Reading a nanobody interface on an SH3BGRL-like protein through trial substitutions

The target is the SH3 domain-binding glutamic acid-rich-like protein from Coccinellidae, the ladybird beetles, and its sequence is: MVVKVYVSEVSGSNEIRERQSIVLLALKSKKIDYEVIDITVDDKAKQFMQNNAIKFGGTSFNSHPVYPLPPQIFNEEEYCGDFGAFEVANENNLLPDFLKL
The binder is a nanobody, and its starting sequence is: EVQLQASGGGFVQPGGSLRLSCAASGSTSNVNVIGWFRQAPGKEREFVSAILFSDSGLSYYADSVKGRFTISRDNSKNTVYLQMNSLRAEDTATYYCAPDSVRSSDDEYDYWGQGTQVTVSS

Predicted starting complex, target first:
């Protein structure tokens, strides 16, 4: 089973870029295997993320986005959550349960 | 485009301290993360610490070094530091710094540069 983190490598938002780094750093520091999927170069991956992510998130400049914002976290094809849900799980030491590991 | 140079290694007794430096030159505008890694002979390279290159400056540590190592940066010098306290024999390794080292759970860099040697021995 592989944790998949959907990201936008070409993002105009510093907030989204930082969120993506935070998720990946947290996973690396806990030695959790993951795969990075860049939606800016893979239209099928973008469609999968947009169709299957339930939490849309929001940023300081876009509080009600019309599609799910990266990063979005999956275990294979099973949805885990967005950045906010990841941070809550990490702060409570519940990442294995959040990631369905 | 960005070039990183690790330095500050040396010999130290157990319980001692060292401060490593990672100096960045060239363009840092696309650097999101600078991380420290280490590799002892015959062992796999392992994550030590990382810092976000954003205003938040959040830092991350491997469990084996939490409480003993502190990562920091000086934006005026484009330099990241790793303060290593309470050093143990198991910390002996070559230490490397690398940009954006979190894009994969494995090490995707084909080369890591020279690194700086830290030796902890009585």

Where does the binder sit, and what holds it there? Residues are numbered sequentially along each chain as shown, not by an antibody scheme. The modelled site centres on a target helix whose I22, L24, L25 and A26 offer a greasy surface. E18 lies toward one end of it, and K28 and K30 toward the other. Target E9, on a nearby loop, adds negative charge.

In the starting design, binder L52 and L58 (CDR2) pack on target I22, and L52 also reaches L25. Binder V33 (CDR1) and A50 (CDR2) rest on L25 too. Binder S54 and S56 hydrogen-bond to target E18. In CDR3, binder V102 packs on target L24, L25 and K28, while R103 forms a salt bridge with E9. Framework residue F47 packs on K28 and S29.

How far can the answers be trusted? The structures are models, and every effect on binding described here is computed, not measured at the bench. Each trial is compared with the baseline, the best design so far, and its substitutions are carried forward only if they are predicted to improve on it.

Trial 1. Is binding to the target predicted to be preserved in the variant with L to F at position 58, R to A at position 103 and S to N at position 105?
Result: No, it's predicted to be greatly reduced, and the baseline stays. The model finds no reliable placement for this variant. Binder L58 had packed on target I22 and R103 had paired with E9, while S105 had no steady contact. Alanine has no charge to offer E9, which probably hurts, but the three substitutions can't be separated.

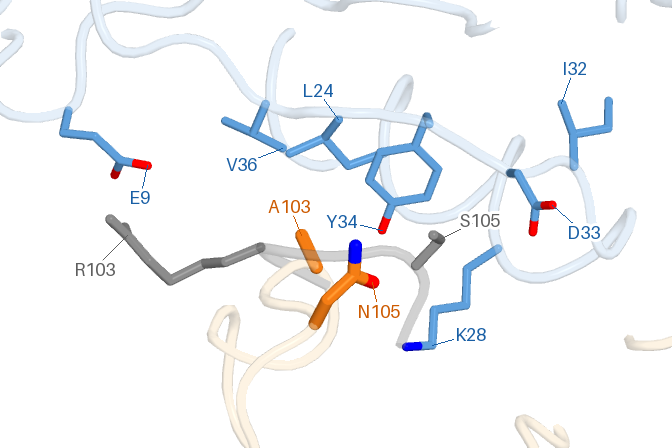
Close-up of R to A at position 103 and S to N at position 105, with the old side chains gray, the new ones orange and target residues, including E9, K28 and Y34, blue. Each close-up shows one of several predicted models, with close polar atoms joined by dashes; the description keeps to bonds found in a majority of the models.

Trial 2. Better, worse or tie: which tag does the model give L to F at position 52, F to L at position 53 and D to F at position 100?
Result: Better, by a large predicted margin, and this is the new baseline. Binder F52 keeps I22 and L25 and adds target E18 and S21. F100 packs on S21, L24, L25 and K28, where D100 had no steady contact. L53, like F53, touches nothing steadily. Binder D63 also gains a salt bridge with K30, while V33 loses its packing on L25. The likely reason is that two aromatic rings cover more of the greasy helix.

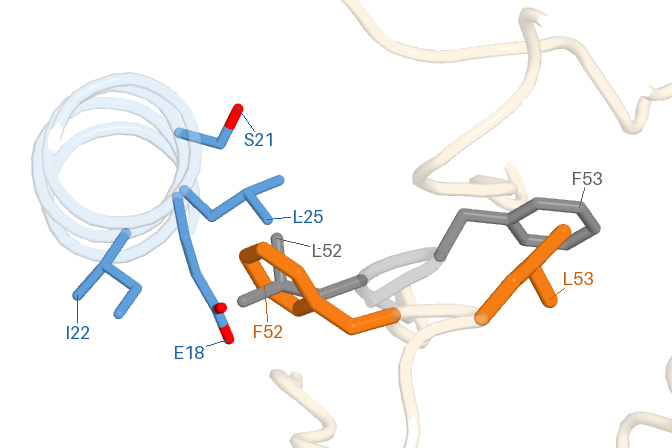
Close-up of L to F at position 52 and F to L at position 53, beside target E18, S21, I22 and L25.

Trial 3. What is the predicted effect on binding, of F to W at position 52, L to R at position 58 and F to I at position 100?
Result: Negative, and strongly so; the baseline stays. Binder W52 keeps all four of F52's neighbours and adds a hydrogen bond to target S21. R58 still packs on I22 and gains a salt bridge with E87. But I100 only grazes L25, and the pose shifts, costing F47 and A50 their packing. The smaller, non-aromatic side chain at 100 may be what costs most.

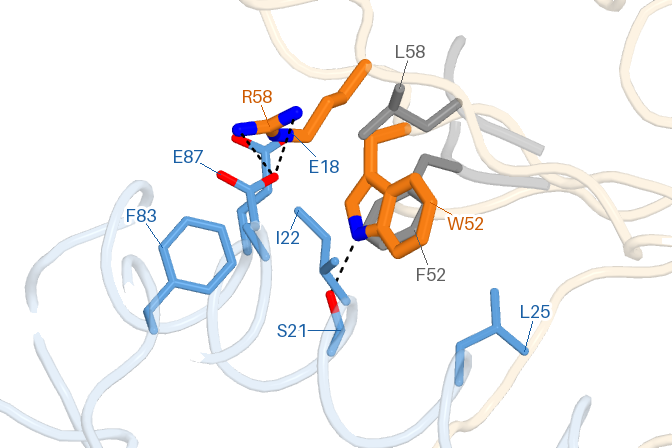
Close-up of F to W at position 52 and L to R at position 58, with target residues including I22 and E87.

Trial 4. Do V to I at position 31, L to N at position 58, S to R at position 104 and S to T at position 105 reduce the binder's predicted affinity?
Result: Yes, predicted affinity seems to decrease, so the baseline stays. Positions 31, 104 and 105 have no steady target contact before or after. Binder L58 had packed on target I22, and N58 does not. Polar asparagine is a poor match for a greasy isoleucine, which makes it the likeliest culprit, though not a proven one.

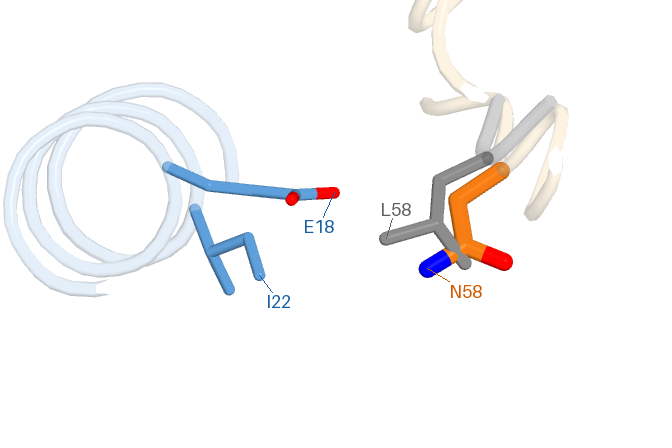
Close-up of L to N at position 58, near target E18 and I22.

Trial 5. Is predicted binding preserved with S to W at position 54, S to D at position 56, L to N at position 58 and R to Q at position 103?
Result: No, it's predicted to be greatly reduced, and the baseline stays. Binder W54 packs on target R17 and E18, and N58 now hydrogen-bonds to E18. Yet the pose shifts: F47 loses K28, while A50 and F52 lose L25. Q103 only brushes E9, where R103 had packed on E9 and bridged to D38. New polar contacts probably don't repay the lost greasy ones.

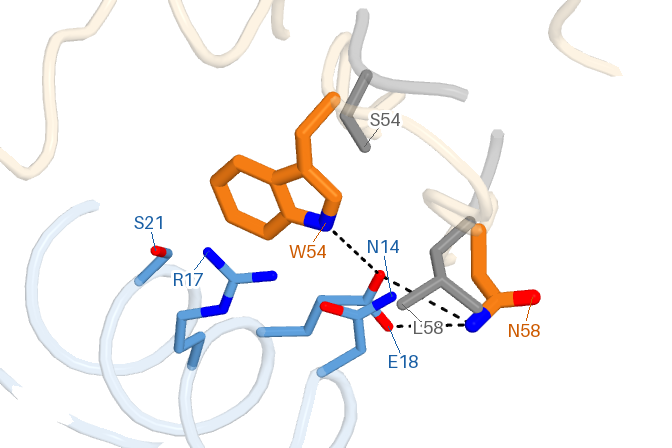
Close-up of S to W at position 54 and L to N at position 58, the old binder laid onto the new pose, with target N14, R17, E18 and S21.

Trial 6. Which tag does the model give S to L at position 56, V to M at position 102 and R to K at position 103: better, worse or tie?
Result: Worse, and the baseline stays. Binder L56 barely meets target E18, where S56 had hydrogen-bonded. M102 keeps Q20 and L24 but gives up V7 and E9. K103 still packs on E9, without the salt bridge to D38. Leucine's inability to hydrogen-bond through its side chain may contribute, but the blame is shared among three changes.

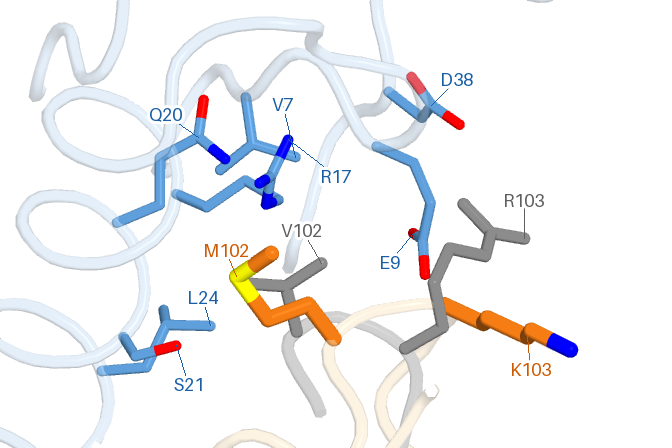
Close-up of V to M at position 102 and R to K at position 103, with target residues including E9, Q20, L24 and D38.

Trial 7. What is the predicted effect on binding of F to R at position 52, R to E at position 103 and D to Q at position 106?
Result: Negative, by a wide margin; the baseline stays. No trustworthy pose emerges. Binder F52 had packed on E18, S21, I22 and L25, and R103 had served target E9 and D38. Glutamate at 103 would face those two acids with like charge, a plausible reason for the failure.

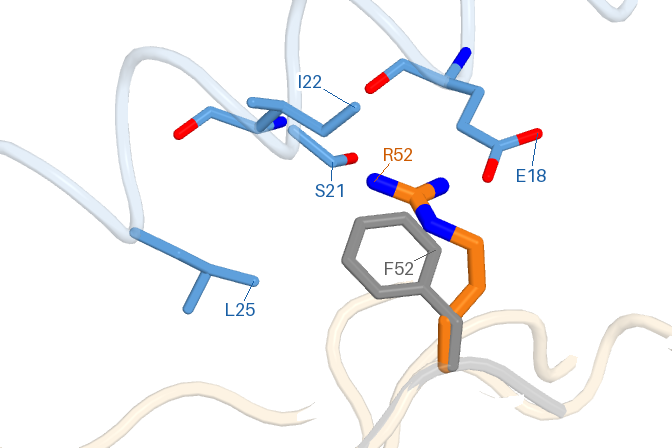
Close-up of F to R at position 52, the variant laid onto the earlier design's pose, with target E18, S21, I22 and L25.

Trial 8. Do F to H at position 52, S to L at position 56, R to K at position 103 and D to N at position 106 reduce predicted affinity?
Result: Yes, predicted affinity seems to decrease, and the baseline stays. Binder H52 only skims the four target residues that F52 packed on. L56 packs on E18 and I22, K103 forms a salt bridge with E9, and N106 gains V36. Meanwhile F100 loses S21 and D63 loses its bridge to K30. The smaller, more polar ring at 52 is a likely weakness.

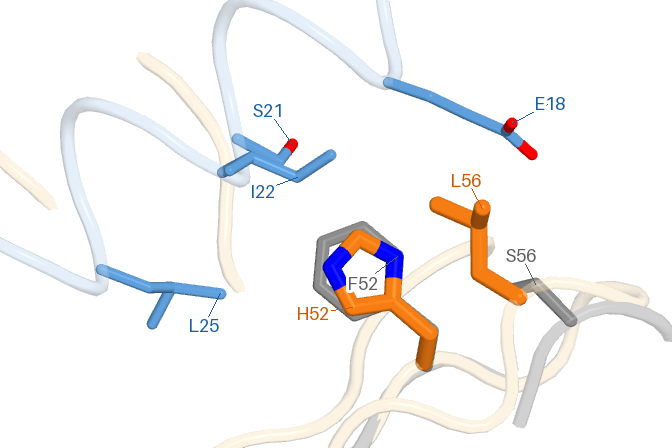
Close-up of F to H at position 52 and S to L at position 56, with target E18, S21, I22 and L25.

Trial 9. Is predicted binding preserved with V to T at position 33, S to Y at position 56, L to T at position 58 and F to R at position 100?
Result: No, it's predicted to be greatly reduced, and the baseline stays. The model can't place this variant with confidence. Binder F100 had packed on a patch that includes target K28, so arginine there would bring positive charge toward positive charge. That may be a cause, but three other positions changed as well.

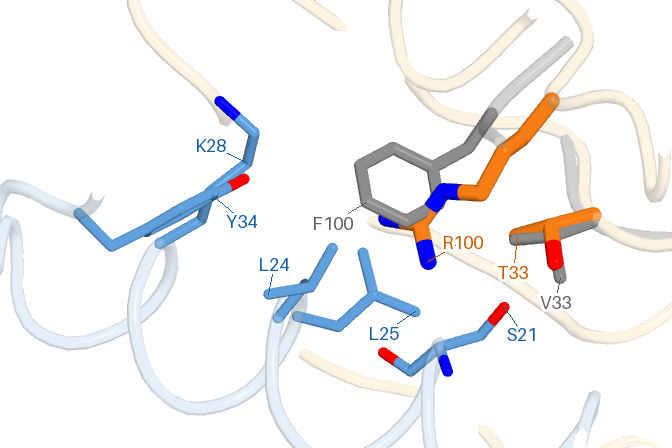
Close-up of F to R at position 100 and V to T at position 33, the variant laid onto the earlier design's pose, with target residues including L24, L25 and K28.

Trial 10. Better, worse or tie: how does the model tag F to Y at position 52, V to S at position 102, R to E at position 103 and D to M at position 106?
Result: Worse, by a large predicted margin; the baseline stays. Again the pose is unreliable. Binder V102 had packed on target V7, E9, Q20 and L24, and R103 had bridged to D38. As before, an acid at 103 would probably be repelled by E9 and D38, though the trial doesn't isolate it.

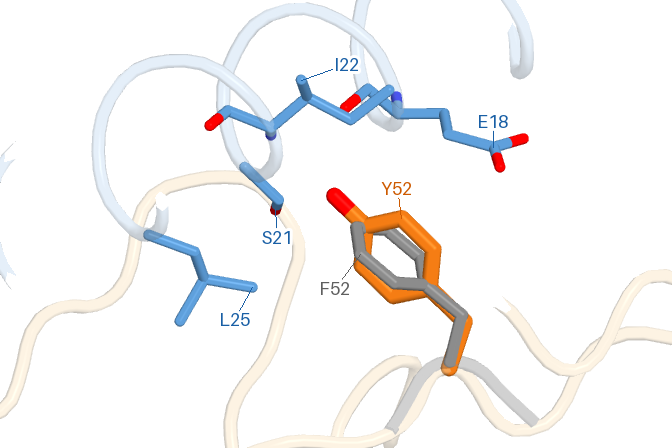
Close-up of F to Y at position 52, the variant laid onto the earlier design's pose, with target E18, S21, I22 and L25.

Trial 11. What is the predicted effect on binding, of N to Y at position 32, S to G at position 101, V to I at position 102 and S to G at position 104?
Result: Neutral, so the baseline stays. Binder Y32 gains packing on target R17, and I102 keeps V7, E9 and L24 but not Q20. F100 loses S21, while S54 picks up a hydrogen bond to E18. Positions 101 and 104 remain without steady contact. Isoleucine resembles valine in size and greasiness, which probably explains why 102 tolerates it here.

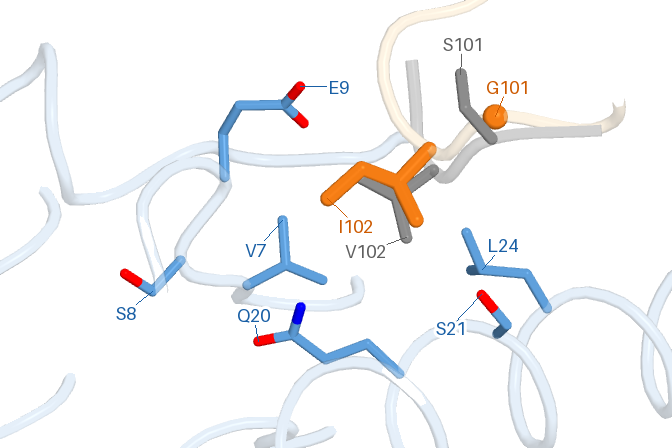
Close-up of V to I at position 102 and S to G at position 101, with target residues including V7, E9, Q20 and L24.

Trial 12. Do S to Y at position 54, V to S at position 102, R to Y at position 103 and D to W at position 106 reduce the binder's predicted affinity?
Result: Yes, predicted affinity seems to fall sharply, and the baseline stays. No dependable pose is found. Tyrosine at 103 lacks the positive charge that binder R103 had offered target E9 and D38, a likely part of the loss among four changes.

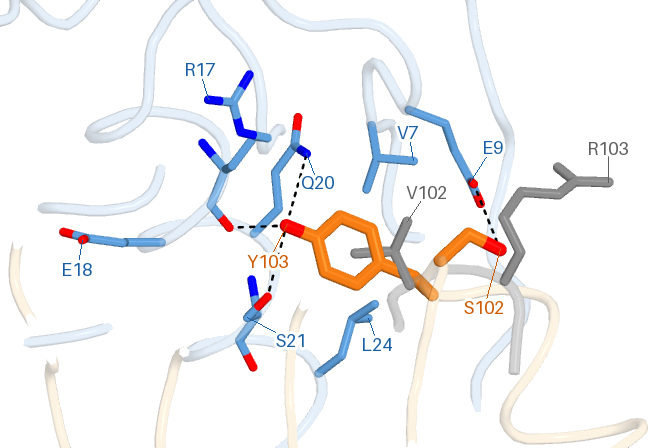
Close-up of R to Y at position 103 and V to S at position 102, with target residues including E9, L24 and D38.

Trial 13. Is predicted binding preserved with A to S at position 50, F to Y at position 52 and S to G at position 56?
Result: No, it's predicted to be greatly reduced, and the baseline stays. The pose is not reliable. Binder A50 had packed on target L25, F52 on the helix, and S56 had hydrogen-bonded to E18. Glycine has no side chain to replace that bond, one possible reason among three.

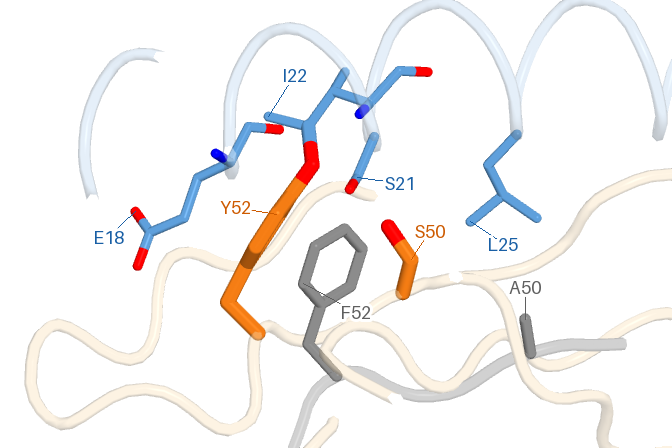
Close-up of F to Y at position 52 and A to S at position 50, with target E18, S21, I22 and L25.

Trial 14. Which tag does the model give N to G at position 30, S to H at position 101, S to R at position 105 and D to E at position 106: better, worse or tie?
Result: Better, and these four substitutions join the baseline. None of these binder positions has a steady target contact before or after, so the contacts don't explain the gain, and no single change can be credited.

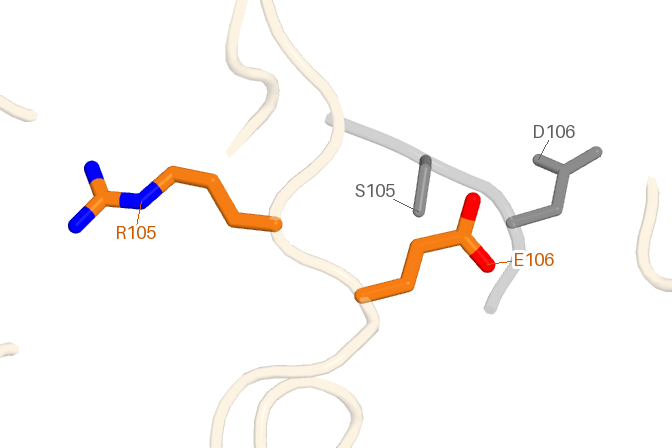
Close-up of S to R at position 105 and D to E at position 106, the old binder laid onto the new pose, with no target residue close enough to be drawn.

Trial 15. What is the predicted effect on binding of A to V at position 50, S to N at position 54, S to Y at position 56 and V to I at position 102?
Result: Negative, and strongly; the baseline stays. The model settles on no convincing pose. Binder A50 had packed on target L25, and S54 and S56 had both hydrogen-bonded to E18. Bulkier side chains at 50 and 56 may crowd this close-fitting region, but the trial can't tell them apart.

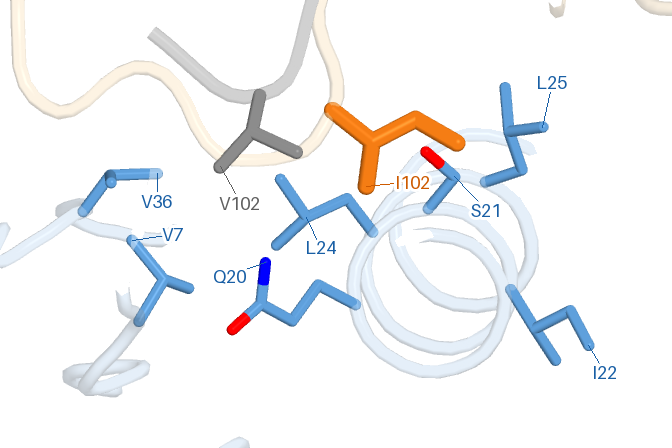
Close-up of V to I at position 102, the variant laid onto the earlier design's pose, with target residues including Q20, L24 and V36.

Trial 16. Do A to L at position 50, F to W at position 52, S to R at position 56 and V to L at position 102 reduce predicted affinity?
Result: Yes, predicted affinity seems to drop steeply, and the baseline stays. Confidence in the pose is lost. All four new side chains are larger than those they replace, at positions that had touched target L25, the helix, E18, and Q20 with L24. Crowding is a fair inference, not a certainty.

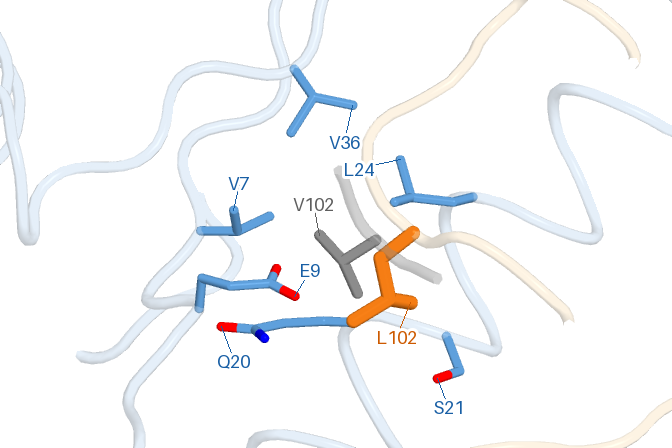
Close-up of V to L at position 102, with target residues including V7, E9, Q20 and L24.

Trial 17. Is predicted binding preserved with S to M at position 54, S to N at position 56 and L to R at position 58?
Result: No, it's predicted to be greatly reduced, and the baseline stays. Binder M54 and N56 make no steady contact, so both hydrogen bonds to target E18 vanish. R58 keeps I22 and gains a salt bridge with E87, while D63 stops packing on K30. The new salt bridge apparently doesn't make up for what is lost at E18.

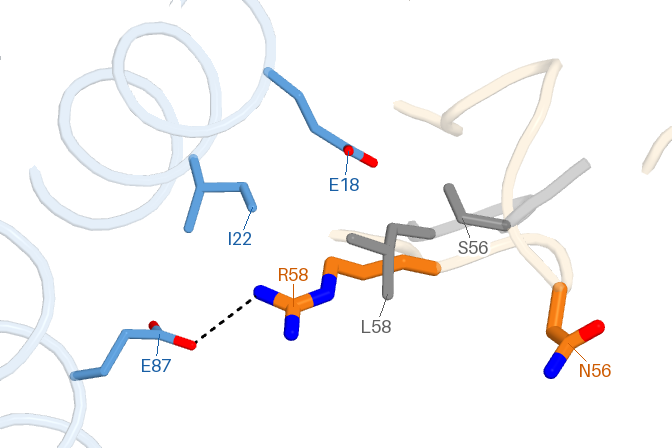
Close-up of L to R at position 58 and S to N at position 56, with target E18, I22 and E87.

Trial 18. Better, worse or tie: what tag does the model give F to M at position 52, F to Y at position 100 and V to K at position 102?
Result: Worse, by a large predicted margin, and the baseline stays. No firm pose appears. Binder F52 and F100 had covered the helix, and V102 had packed on target Q20 and L24. A charged lysine suits greasy L24 poorly, which may be part of the trouble.

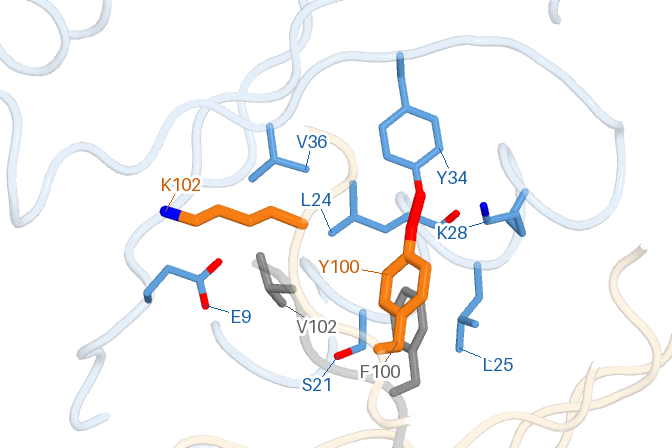
Close-up of F to Y at position 100 and V to K at position 102, with target residues including L24, L25 and K28.

Which design stands at the end? It is the baseline from trial 14, which also carries the three substitutions of trial 2, and it is predicted to bind far better than the start: EVQLQASGGGFVQPGGSLRLSCAASGSTSGVNVIGWFRQAPGKEREFVSAIFLSDSGLSYYADSVKGRFTISRDNSKNTVYLQMNSLRAEDTATYYCAPFHVRSREDEYDYWGQGTQVTVSS

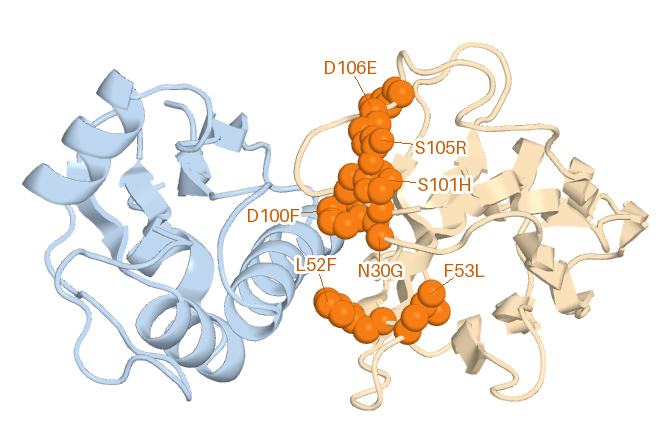
The whole final complex, target pale blue and binder pale orange, with the side chains that differ from the start as orange spheres.

What does this target want from a binder? The predictions favor greasy, aromatic cover over the helix around I22, L24 and L25. Phenylalanine at binder positions 52 and 100 arrives with the largest gain, and no replacement tried at either position improves on it. Position 58 favors leucine against I22; asparagine, arginine, threonine and phenylalanine all appear in weaker variants. Position 50 favors small alanine, and 102 a modest greasy residue: valine, or perhaps isoleucine, which holds level in one trial.

At the edges, charge and polarity matter. Small serines at 54 and 56 suit E18, and arginine at 103 suits E9 and D38. Lysine there appears only in weaker variants, and acids are best avoided. Most of these lessons come from substitutions made together, so they are leanings, not isolated effects. The gain from positions 30, 101, 105 and 106 remains unexplained by contacts, a reminder that residues away from the interface can matter to a prediction too.